The binder covers a patch on an ABM domain-containing protein made up of a helical stretch, a loop and a strand near the C-terminus, where hydrophobic side chains lie among charged ones. It is a 92-residue minibinder that meets this surface with its second and third helices. All structures here are computed, and every statement about binding comes from a prediction, not a measurement.

Target sequence: MAKAYLQITLKINAPEREAATKVYTAYKEPFLSGISGAVSKELLVRDEDVQVLHGFTSEADAKAYLESDLFTNDVVVGLKDLLQAEPEIRIYSTF

Starting binder sequence: MEEKIREIKKDLEEIRKELKYLIKREKEQRGSEKGKEIKKELDKVVKLEELAQSMYKRMVENGDKPEDTVFWAYVLAKNILKMQEKLEKLMN

Predicted complex (target, then binder):
């Protein structure tokens, strides 16, 4: 059960959505198996944007992931050319 | 928050200076297998620096400064500095 959620909201236009989904799919298992505290990863889709929703065992684990090579060097690099705006980041704790 | 934004600016100035230097160094190492690895890593740094600059510009111009997004921009700048240090070592 996740005790924290990291929401990364991305502006990606319809023609680029398939490429963004491939980045999401490519890095889902490395996230779940290699990132400390990772418990879930989902891609949420609506007309205006997409959101990668990450579940963590703690808020500290979510913050550590933002510092990780997997996120910075791989995921963000893979998404950079697909973005129409800067990512929005929000971290929530559950009660 | 204003202090984090000021530090982001300072780090981005350092990042840009170092990036210009690293780009020149990469040109000197083309044509080798090590040069291909250097180019690959340099391209990552270029993309991340562009994103960090865009995030900073939006913070300054729009005034919308969500705390978690500012935190990530701060961490991103620090990570770029670390990437540049590793890349310089690879070049040496």
């Amino acid at each position: 059960m996740a005790k924290a959620y990291l929401q990364i909201t991305l502006k990606i236009n319809a023609p680029e959505r398939e490429a963004a989904t491939k980045v999401y799919t490519a890095y889902k298992e490395p996230f779940l198996s290699g990132i400390s505290g990772a418990v879930s990863k989902e891609l949420l889709v609506r007309d205006e944007d997409v959101q990668v929703l990450h579940g963590f065992t703690s808020e500290a684990d979510a913050k550590a992931y933002l510092e990780s090579d997997l996120f910075t060097n791989d995921v963000v690099v893979g998404l950079k050319d697909l973005l129409q705006a800067e990512p929005e980041i929000r971290i929530y704790s559950t009660f | 928050m204003e202090e984090k934004i000021r530090e982001i600016k300072k780090d981005l100035e350092e990042i840009r200076k170092e990036l210009k230097y690293l780009i020149k160094r990469e040109k000197e190492q083309r044509g080798s297998e090590k040069g291909k690895e250097i180019k690959k890593e340099l391209d990552k740094v270029v993309k991340l620096e562009e994103l960090a600059q865009s995030m900073y510009k939006r913070m300054v111009e729009n005034g919308d400064k969500p705390e978690d997004t500012v935190f990530w921009a701060y961490v991103l700048a620090k990570n770029i500095l670390k990437m540049q240090e590793k890349l310089e070592k690879l070049m040496n």

Each round mutates the parent sequence, meaning the best design so far, and is compared with it. Mutations are always in the binder.

## Round 1: K44L

K44L has a large negative predicted effect. In the parent sequence, this helix 2 lysine lies against target V77. Leucine might seem a natural partner for valine, but it is shorter and uncharged, and the variant cannot be placed reliably on the target.

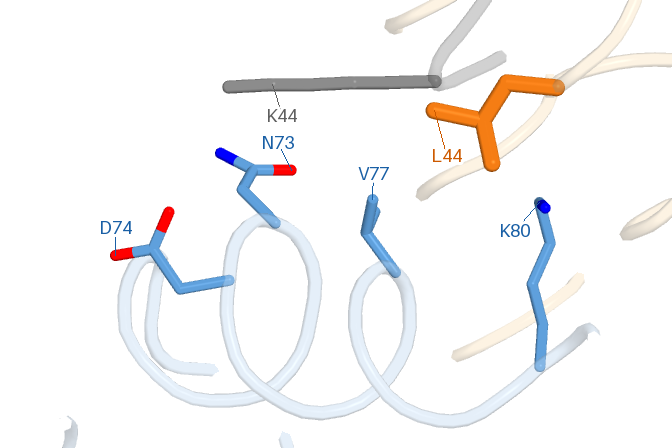
K44L near target N73, D74, V77 and K80, with the old side chain in gray, the new one in orange and target residues in blue. The close-ups each come from a single predicted structure, whose polar contacts are dashed; the description keeps to bonds found in a majority of the models.

## Round 2: K44R

With K44R, predicted affinity is much lower, and no dependable complex emerges. Arginine keeps the charge but ends in a broad, flat group. Together with the leucine result, this suggests that neither charge nor hydrophobicity alone replaces lysine beside target V77.

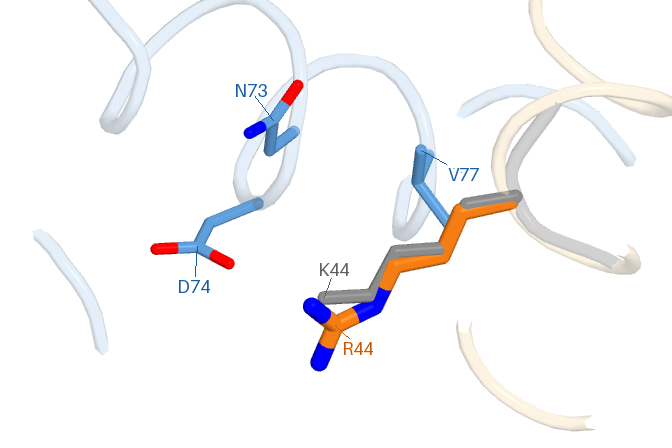
K44R, overlaid on the parent's pose, near target N73, D74 and V77.

## Round 3: L48N+T69S

L48N+T69S ranks far lower. Binder L48 rests on target T72, V76 and V77, while binder T69 hydrogen-bonds to the backbone of target I89. Putting a polar amide on a largely hydrophobic patch is a plausible cause, but the binding mode becomes uncertain and the two mutations cannot be separated.

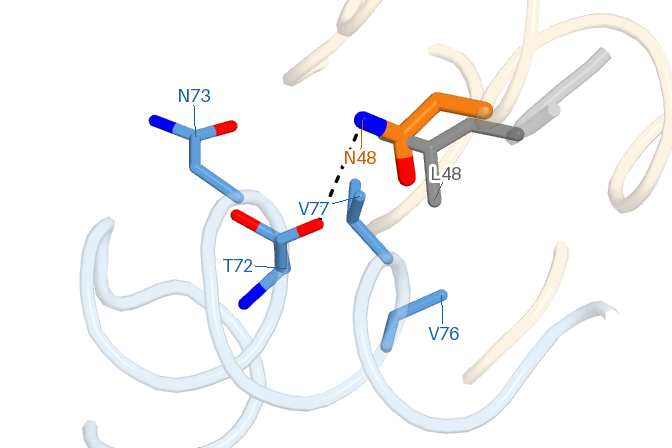
L48N near target T72, N73, V76 and V77.

## Round 4: L76A

The predicted effect of L76A is strongly negative. This helix 3 leucine only grazes target T72, so its contacts do not explain why the complex becomes unreliable. It may support the binder's own helical packing.

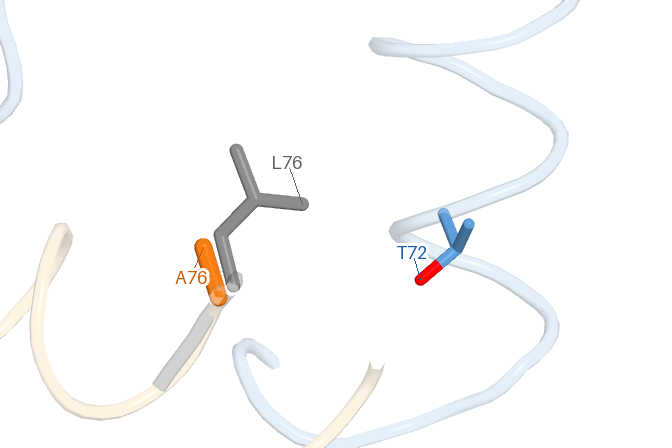
L76A near target T72.

## Round 5: F71W+M83E

F71W+M83E lowers predicted affinity sharply. In helix 3, F71 sits against target K63 and L66, and M83 against target N73. A larger ring could crowd the first site, and a charge could be unwelcome at the second, but there is no trustworthy model to decide between them.

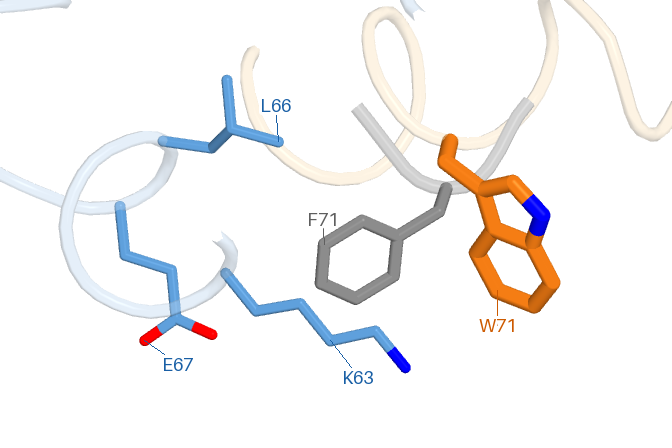
F71W, overlaid on the parent's pose, near target K63, L66 and E67.

## Round 6: F71I+W72F

F71I+W72F ranks well below the parent sequence and has no reliable placement. Binder W72 spans target L66, F71, V76 and I89, bridging the helices and the strand. Shrinking both it and its aromatic neighbour probably leaves this hydrophobic surface poorly filled.

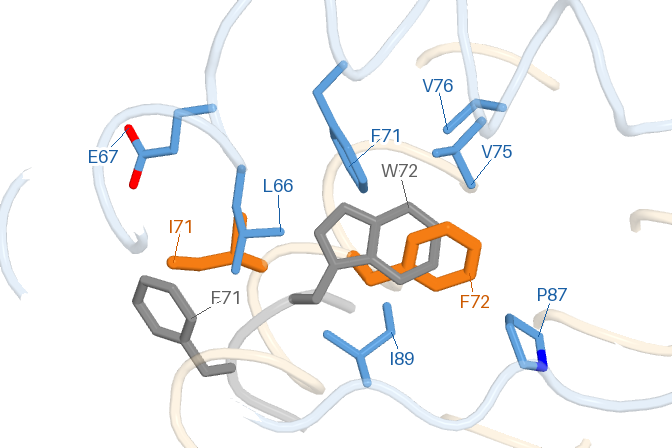
W72F and F71I near target L66, F71, V76, P87 and I89.

## Round 7: K44R+F71L

Predicted affinity falls steeply with K44R+F71L. The binder positions facing target V77 and target K63 and L66 both change, and the pose is again uncertain. K44R does this alone, so the round says little about F71L.

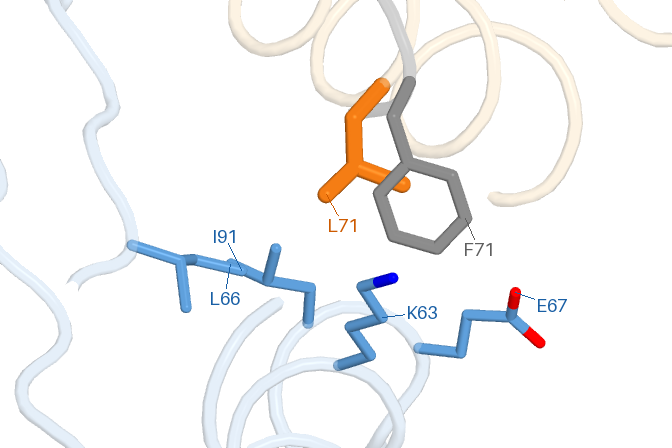
F71L near target K63, L66, E67 and I91.

## Round 8: L48M+N79S

For L48M+N79S, the predicted effect is large and negative, with no convincing complex. Methionine is hydrophobic but more flexible than the leucine on target T72, V76 and V77. Serine may be too short to keep the hydrogen bond from binder N79 to target T72. Either could be responsible.

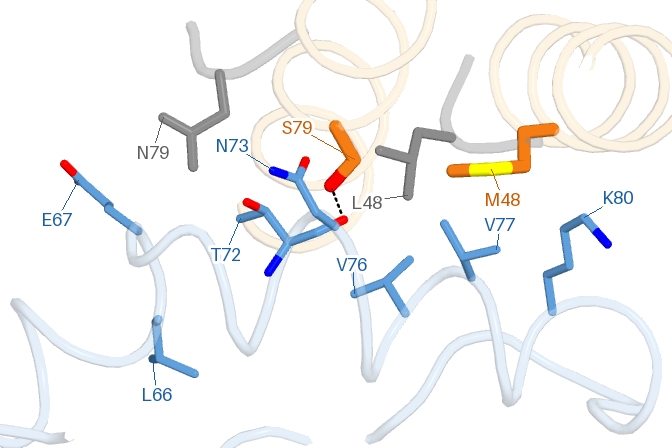
L48M and N79S near target E67, T72, N73, V76 and V77.

## Round 9: K47F+S54Y

K47F+S54Y ranks higher and becomes the parent sequence. In helix 2, K47 lies against target K80 and forms a salt bridge with target D81. F47 gives up that bridge and covers target V76 and V77 as well as K80. Y54 keeps the serine's packing against target E86 but loses its hydrogen bond.

Binder L51 shifts from target K80 to E86. The salt bridge from binder E50 to target K80 disappears, as does the hydrogen bond from binder T69 to target I89. Added nonpolar coverage seems to outweigh these polar losses, although neither mutation is tested alone.

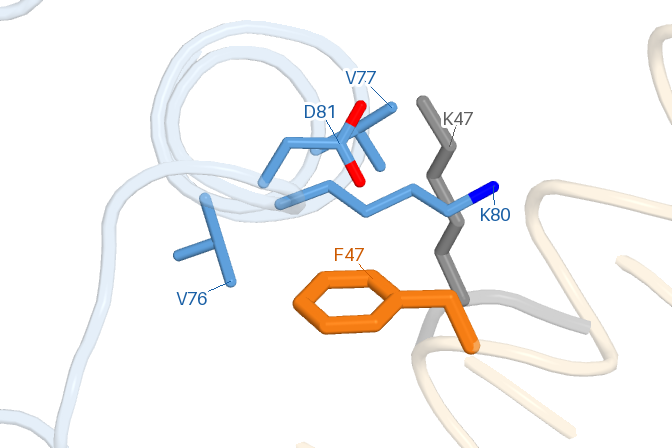
K47F near target V76, V77, K80 and D81.

## Round 10: D68N+F71I

D68N+F71I gives much lower predicted affinity and an uncertain pose. Binder D68, in helix 3, lies along target I89, R90 and I91 and hydrogen-bonds to the I91 backbone. Asparagine removes a negative charge near R90, while isoleucine removes the ring beside target K63 and L66. Their shares of the loss are unknown.

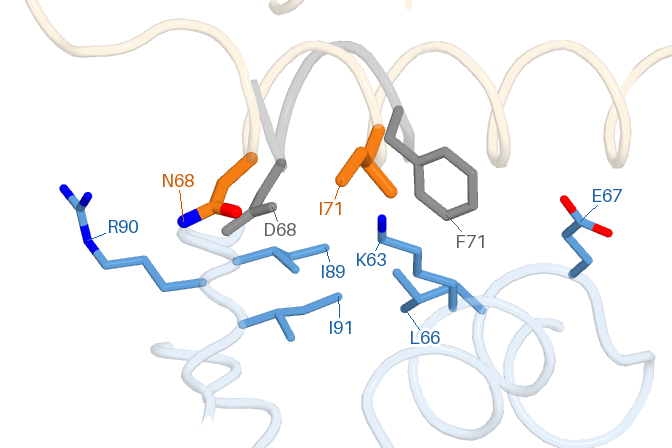
D68N and F71I near target K63, L66, I89, R90 and I91.

## Round 11: T69Q

The predicted effect of T69Q is positive, and it is carried forward. In the current parent sequence, this helix 3 threonine hardly reaches target I89. Glutamine hydrogen-bonds to target E86 and to the backbone of P87 and I89, and rests against E88. Its longer reach and terminal amide appear well suited to the exposed backbone here.

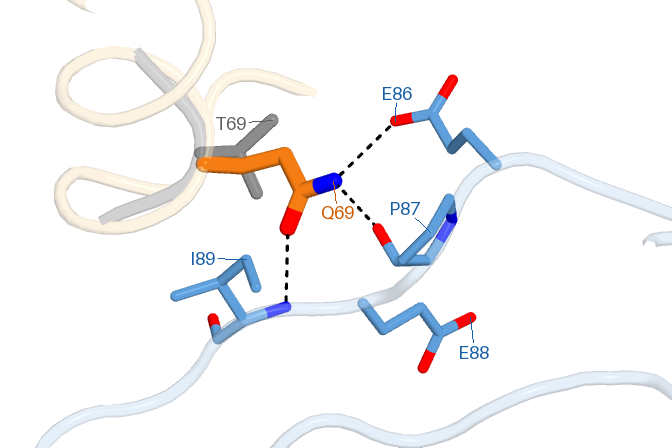
T69Q near target E86, P87, E88 and I89.

## Round 12: M55H+D68W

M55H+D68W ranks far lower, with no dependable binding mode. Histidine replaces a flexible helix 2 methionine lying against target E86. Tryptophan puts a bulky ring where a small aspartate bonds to the backbone of target I91. Disruption at the strand is plausible, but M55H may also contribute.

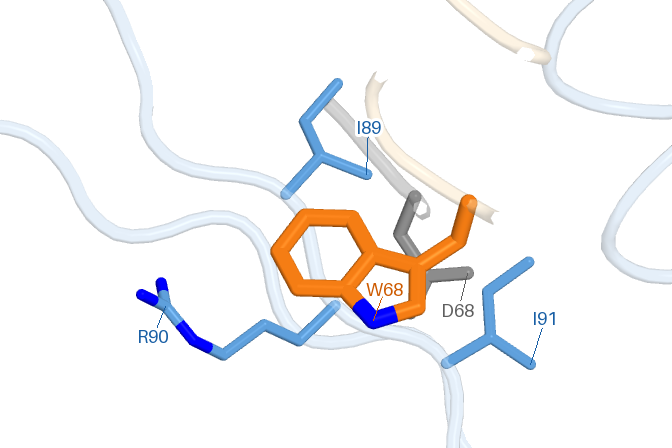
D68W near target I89, R90 and I91.

## Round 13: E7K

E7K leaves predicted affinity essentially unchanged and is not kept. Neither side chain at this helix 1 position has a lasting contact with the target, which probably explains why reversing the charge matters so little.

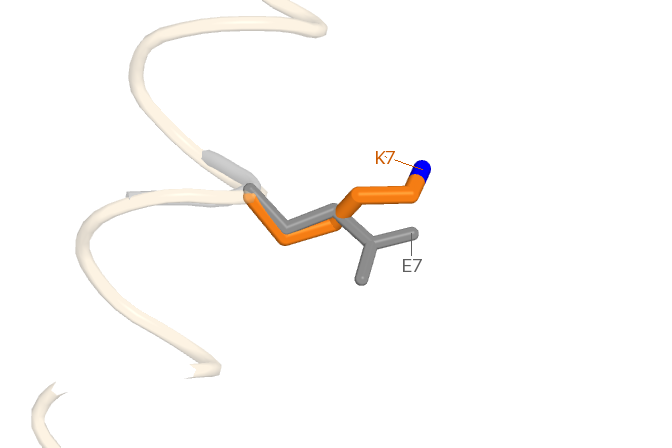
E7K, with no target residue close enough to be drawn.

## Round 14: Y54L+N79K

Y54L+N79K ranks about level with the parent sequence, which stays. Leucine still lies against target E86. K79 keeps the asparagine's hydrogen bond to the target E67 backbone, trades the bond to target T72 for packing, and adds a salt bridge with target D69.

Elsewhere, binder L51 and Q69 gain packing on target P87 and I89, respectively. However, binder L48 leaves target V76, binder M83 leaves target N73, and Q69 loses its bond to target E86. Binder D68 also approaches the like-charged target E59. These gains and losses may cancel.

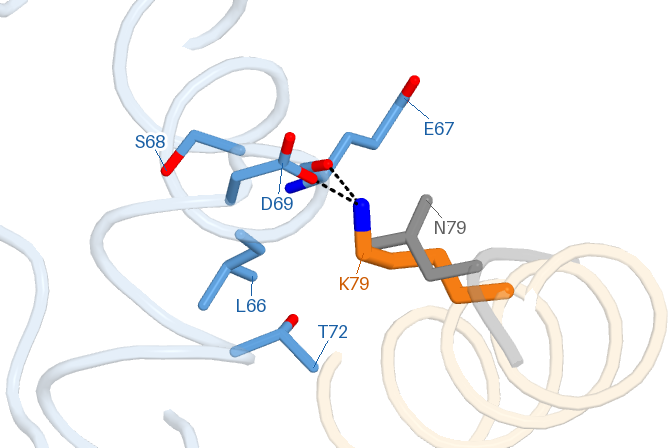
N79K near target E67, D69 and T72.

## Round 15: Y54L+N92S

The predicted effect of Y54L+N92S is neutral, and neither mutation is retained. L54 now only brushes target E86, and binder Q69 again loses its bond to that residue. Position 92, at the binder's C-terminus, makes no steady contact in either form. The Y54 ring therefore seems dispensable.

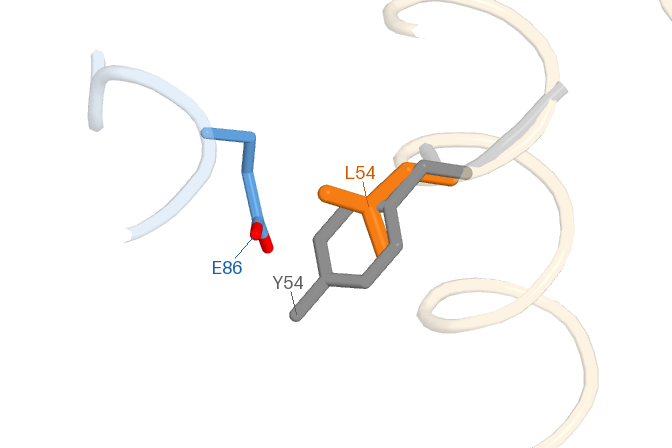
Y54L near target E86.

## Round 16: Q29M+R58H

With Q29M+R58H, predicted affinity stays about the same, so the parent sequence stands. Position 29, in helix 1, has no persistent target contact before or after. In helix 2, H58 still lies against target E86 and replaces the arginine's salt bridge with a hydrogen bond, which apparently serves about as well.

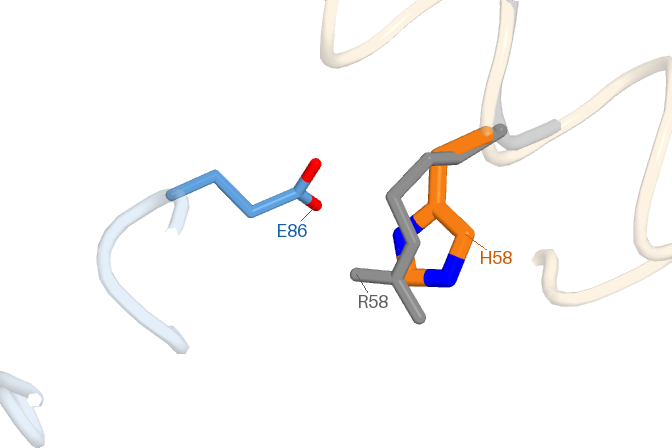
R58H near target E86.

## Round 17: V75P

V75P has a strongly negative predicted effect. The valine sits within helix 3, against target L66 and E67. Proline cannot donate a backbone hydrogen bond and probably distorts this contact-rich helix, consistent with the lack of a reliable complex.

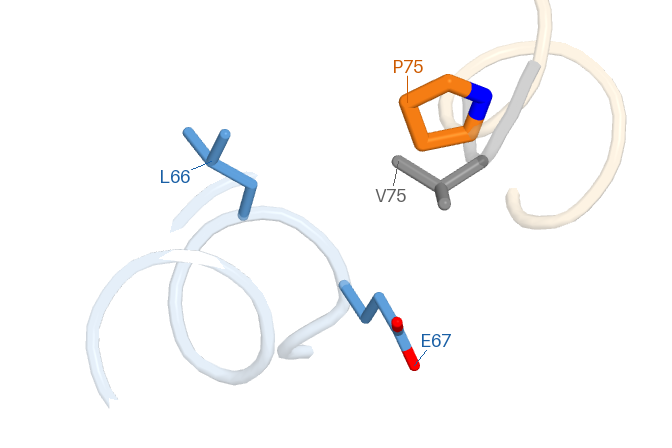
V75P, overlaid on the parent's pose, near target L66 and E67.

## Round 18: M59F+P66Y

Predicted affinity is higher with M59F+P66Y, and both mutations are kept. Binder P66, in the loop before helix 3, has no steady target contact, whereas Y66 hydrogen-bonds to the backbone of target I89 and lies against R90. Binder Q69 loses its bond to target E86. Position 59, in helix 2, makes no lasting contact either way. Tyrosine is thus the likelier source of the gain, though an indirect effect of F59 is possible.

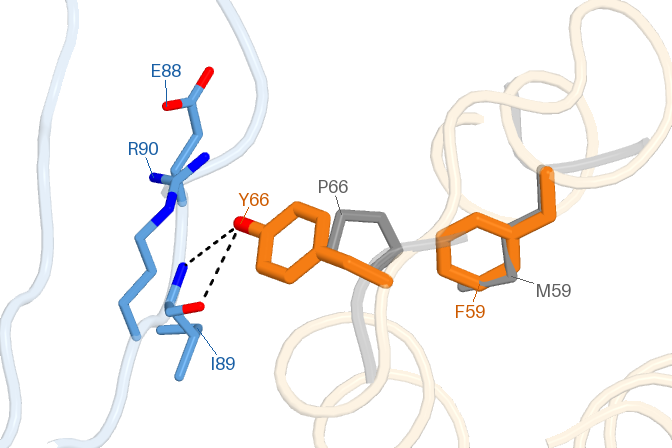
P66Y and M59F, shown with target E88, I89 and R90.

## Round 19: F47D+F71L

F47D+F71L ranks much lower and cannot be placed with confidence. Aspartate puts a charge where a ring covers target V76, V77 and K80, and leucine offers less surface to target K63 and L66. Both could weaken hydrophobic packing.

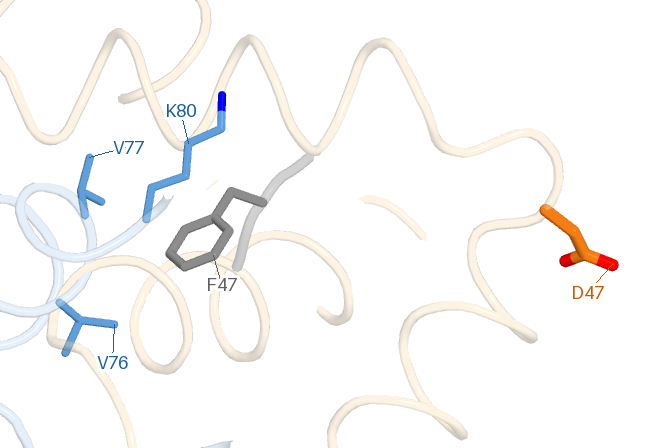
F47D, overlaid on the parent's pose, near target V76, V77 and K80.

## The final design

The best design is that of round 18, carrying K47F+S54Y+M59F+P66Y+T69Q. It ranks far higher than the start, and its interface is predicted with confidence.

Final binder sequence: MEEKIREIKKDLEEIRKELKYLIKREKEQRGSEKGKEIKKELDKVVFLEELAQYMYKRFVENGDKYEDQVFWAYVLAKNILKMQEKLEKLMN

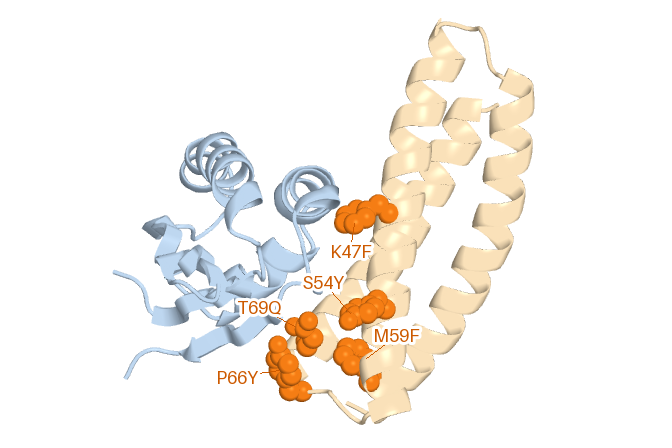
The final complex, with the target in pale blue, the binder in pale orange and side chains that differ from the start as orange spheres.

## What the predictions favor

Against the target's helices, the predictions favor hydrophobic coverage: binder F47 and L48 around target V76 and V77, binder F71 and W72 around target L66, and lysine at binder position 44. Along the target's P87–I91 segment, they favor side chains that hydrogen-bond to backbone, supplied by binder Y66, D68 and Q69. Binder positions 54 and 58, beside target E86, appear more tolerant, as does position 79 when given lysine, although its extra salt bridge comes with no net gain.

The predictions disfavor leucine or arginine at binder position 44, proline at 75 and alanine at 76. Changes at binder positions 48, 68, 71 and 72, and a negative charge at 47, also look risky, though each is seen only alongside another mutation.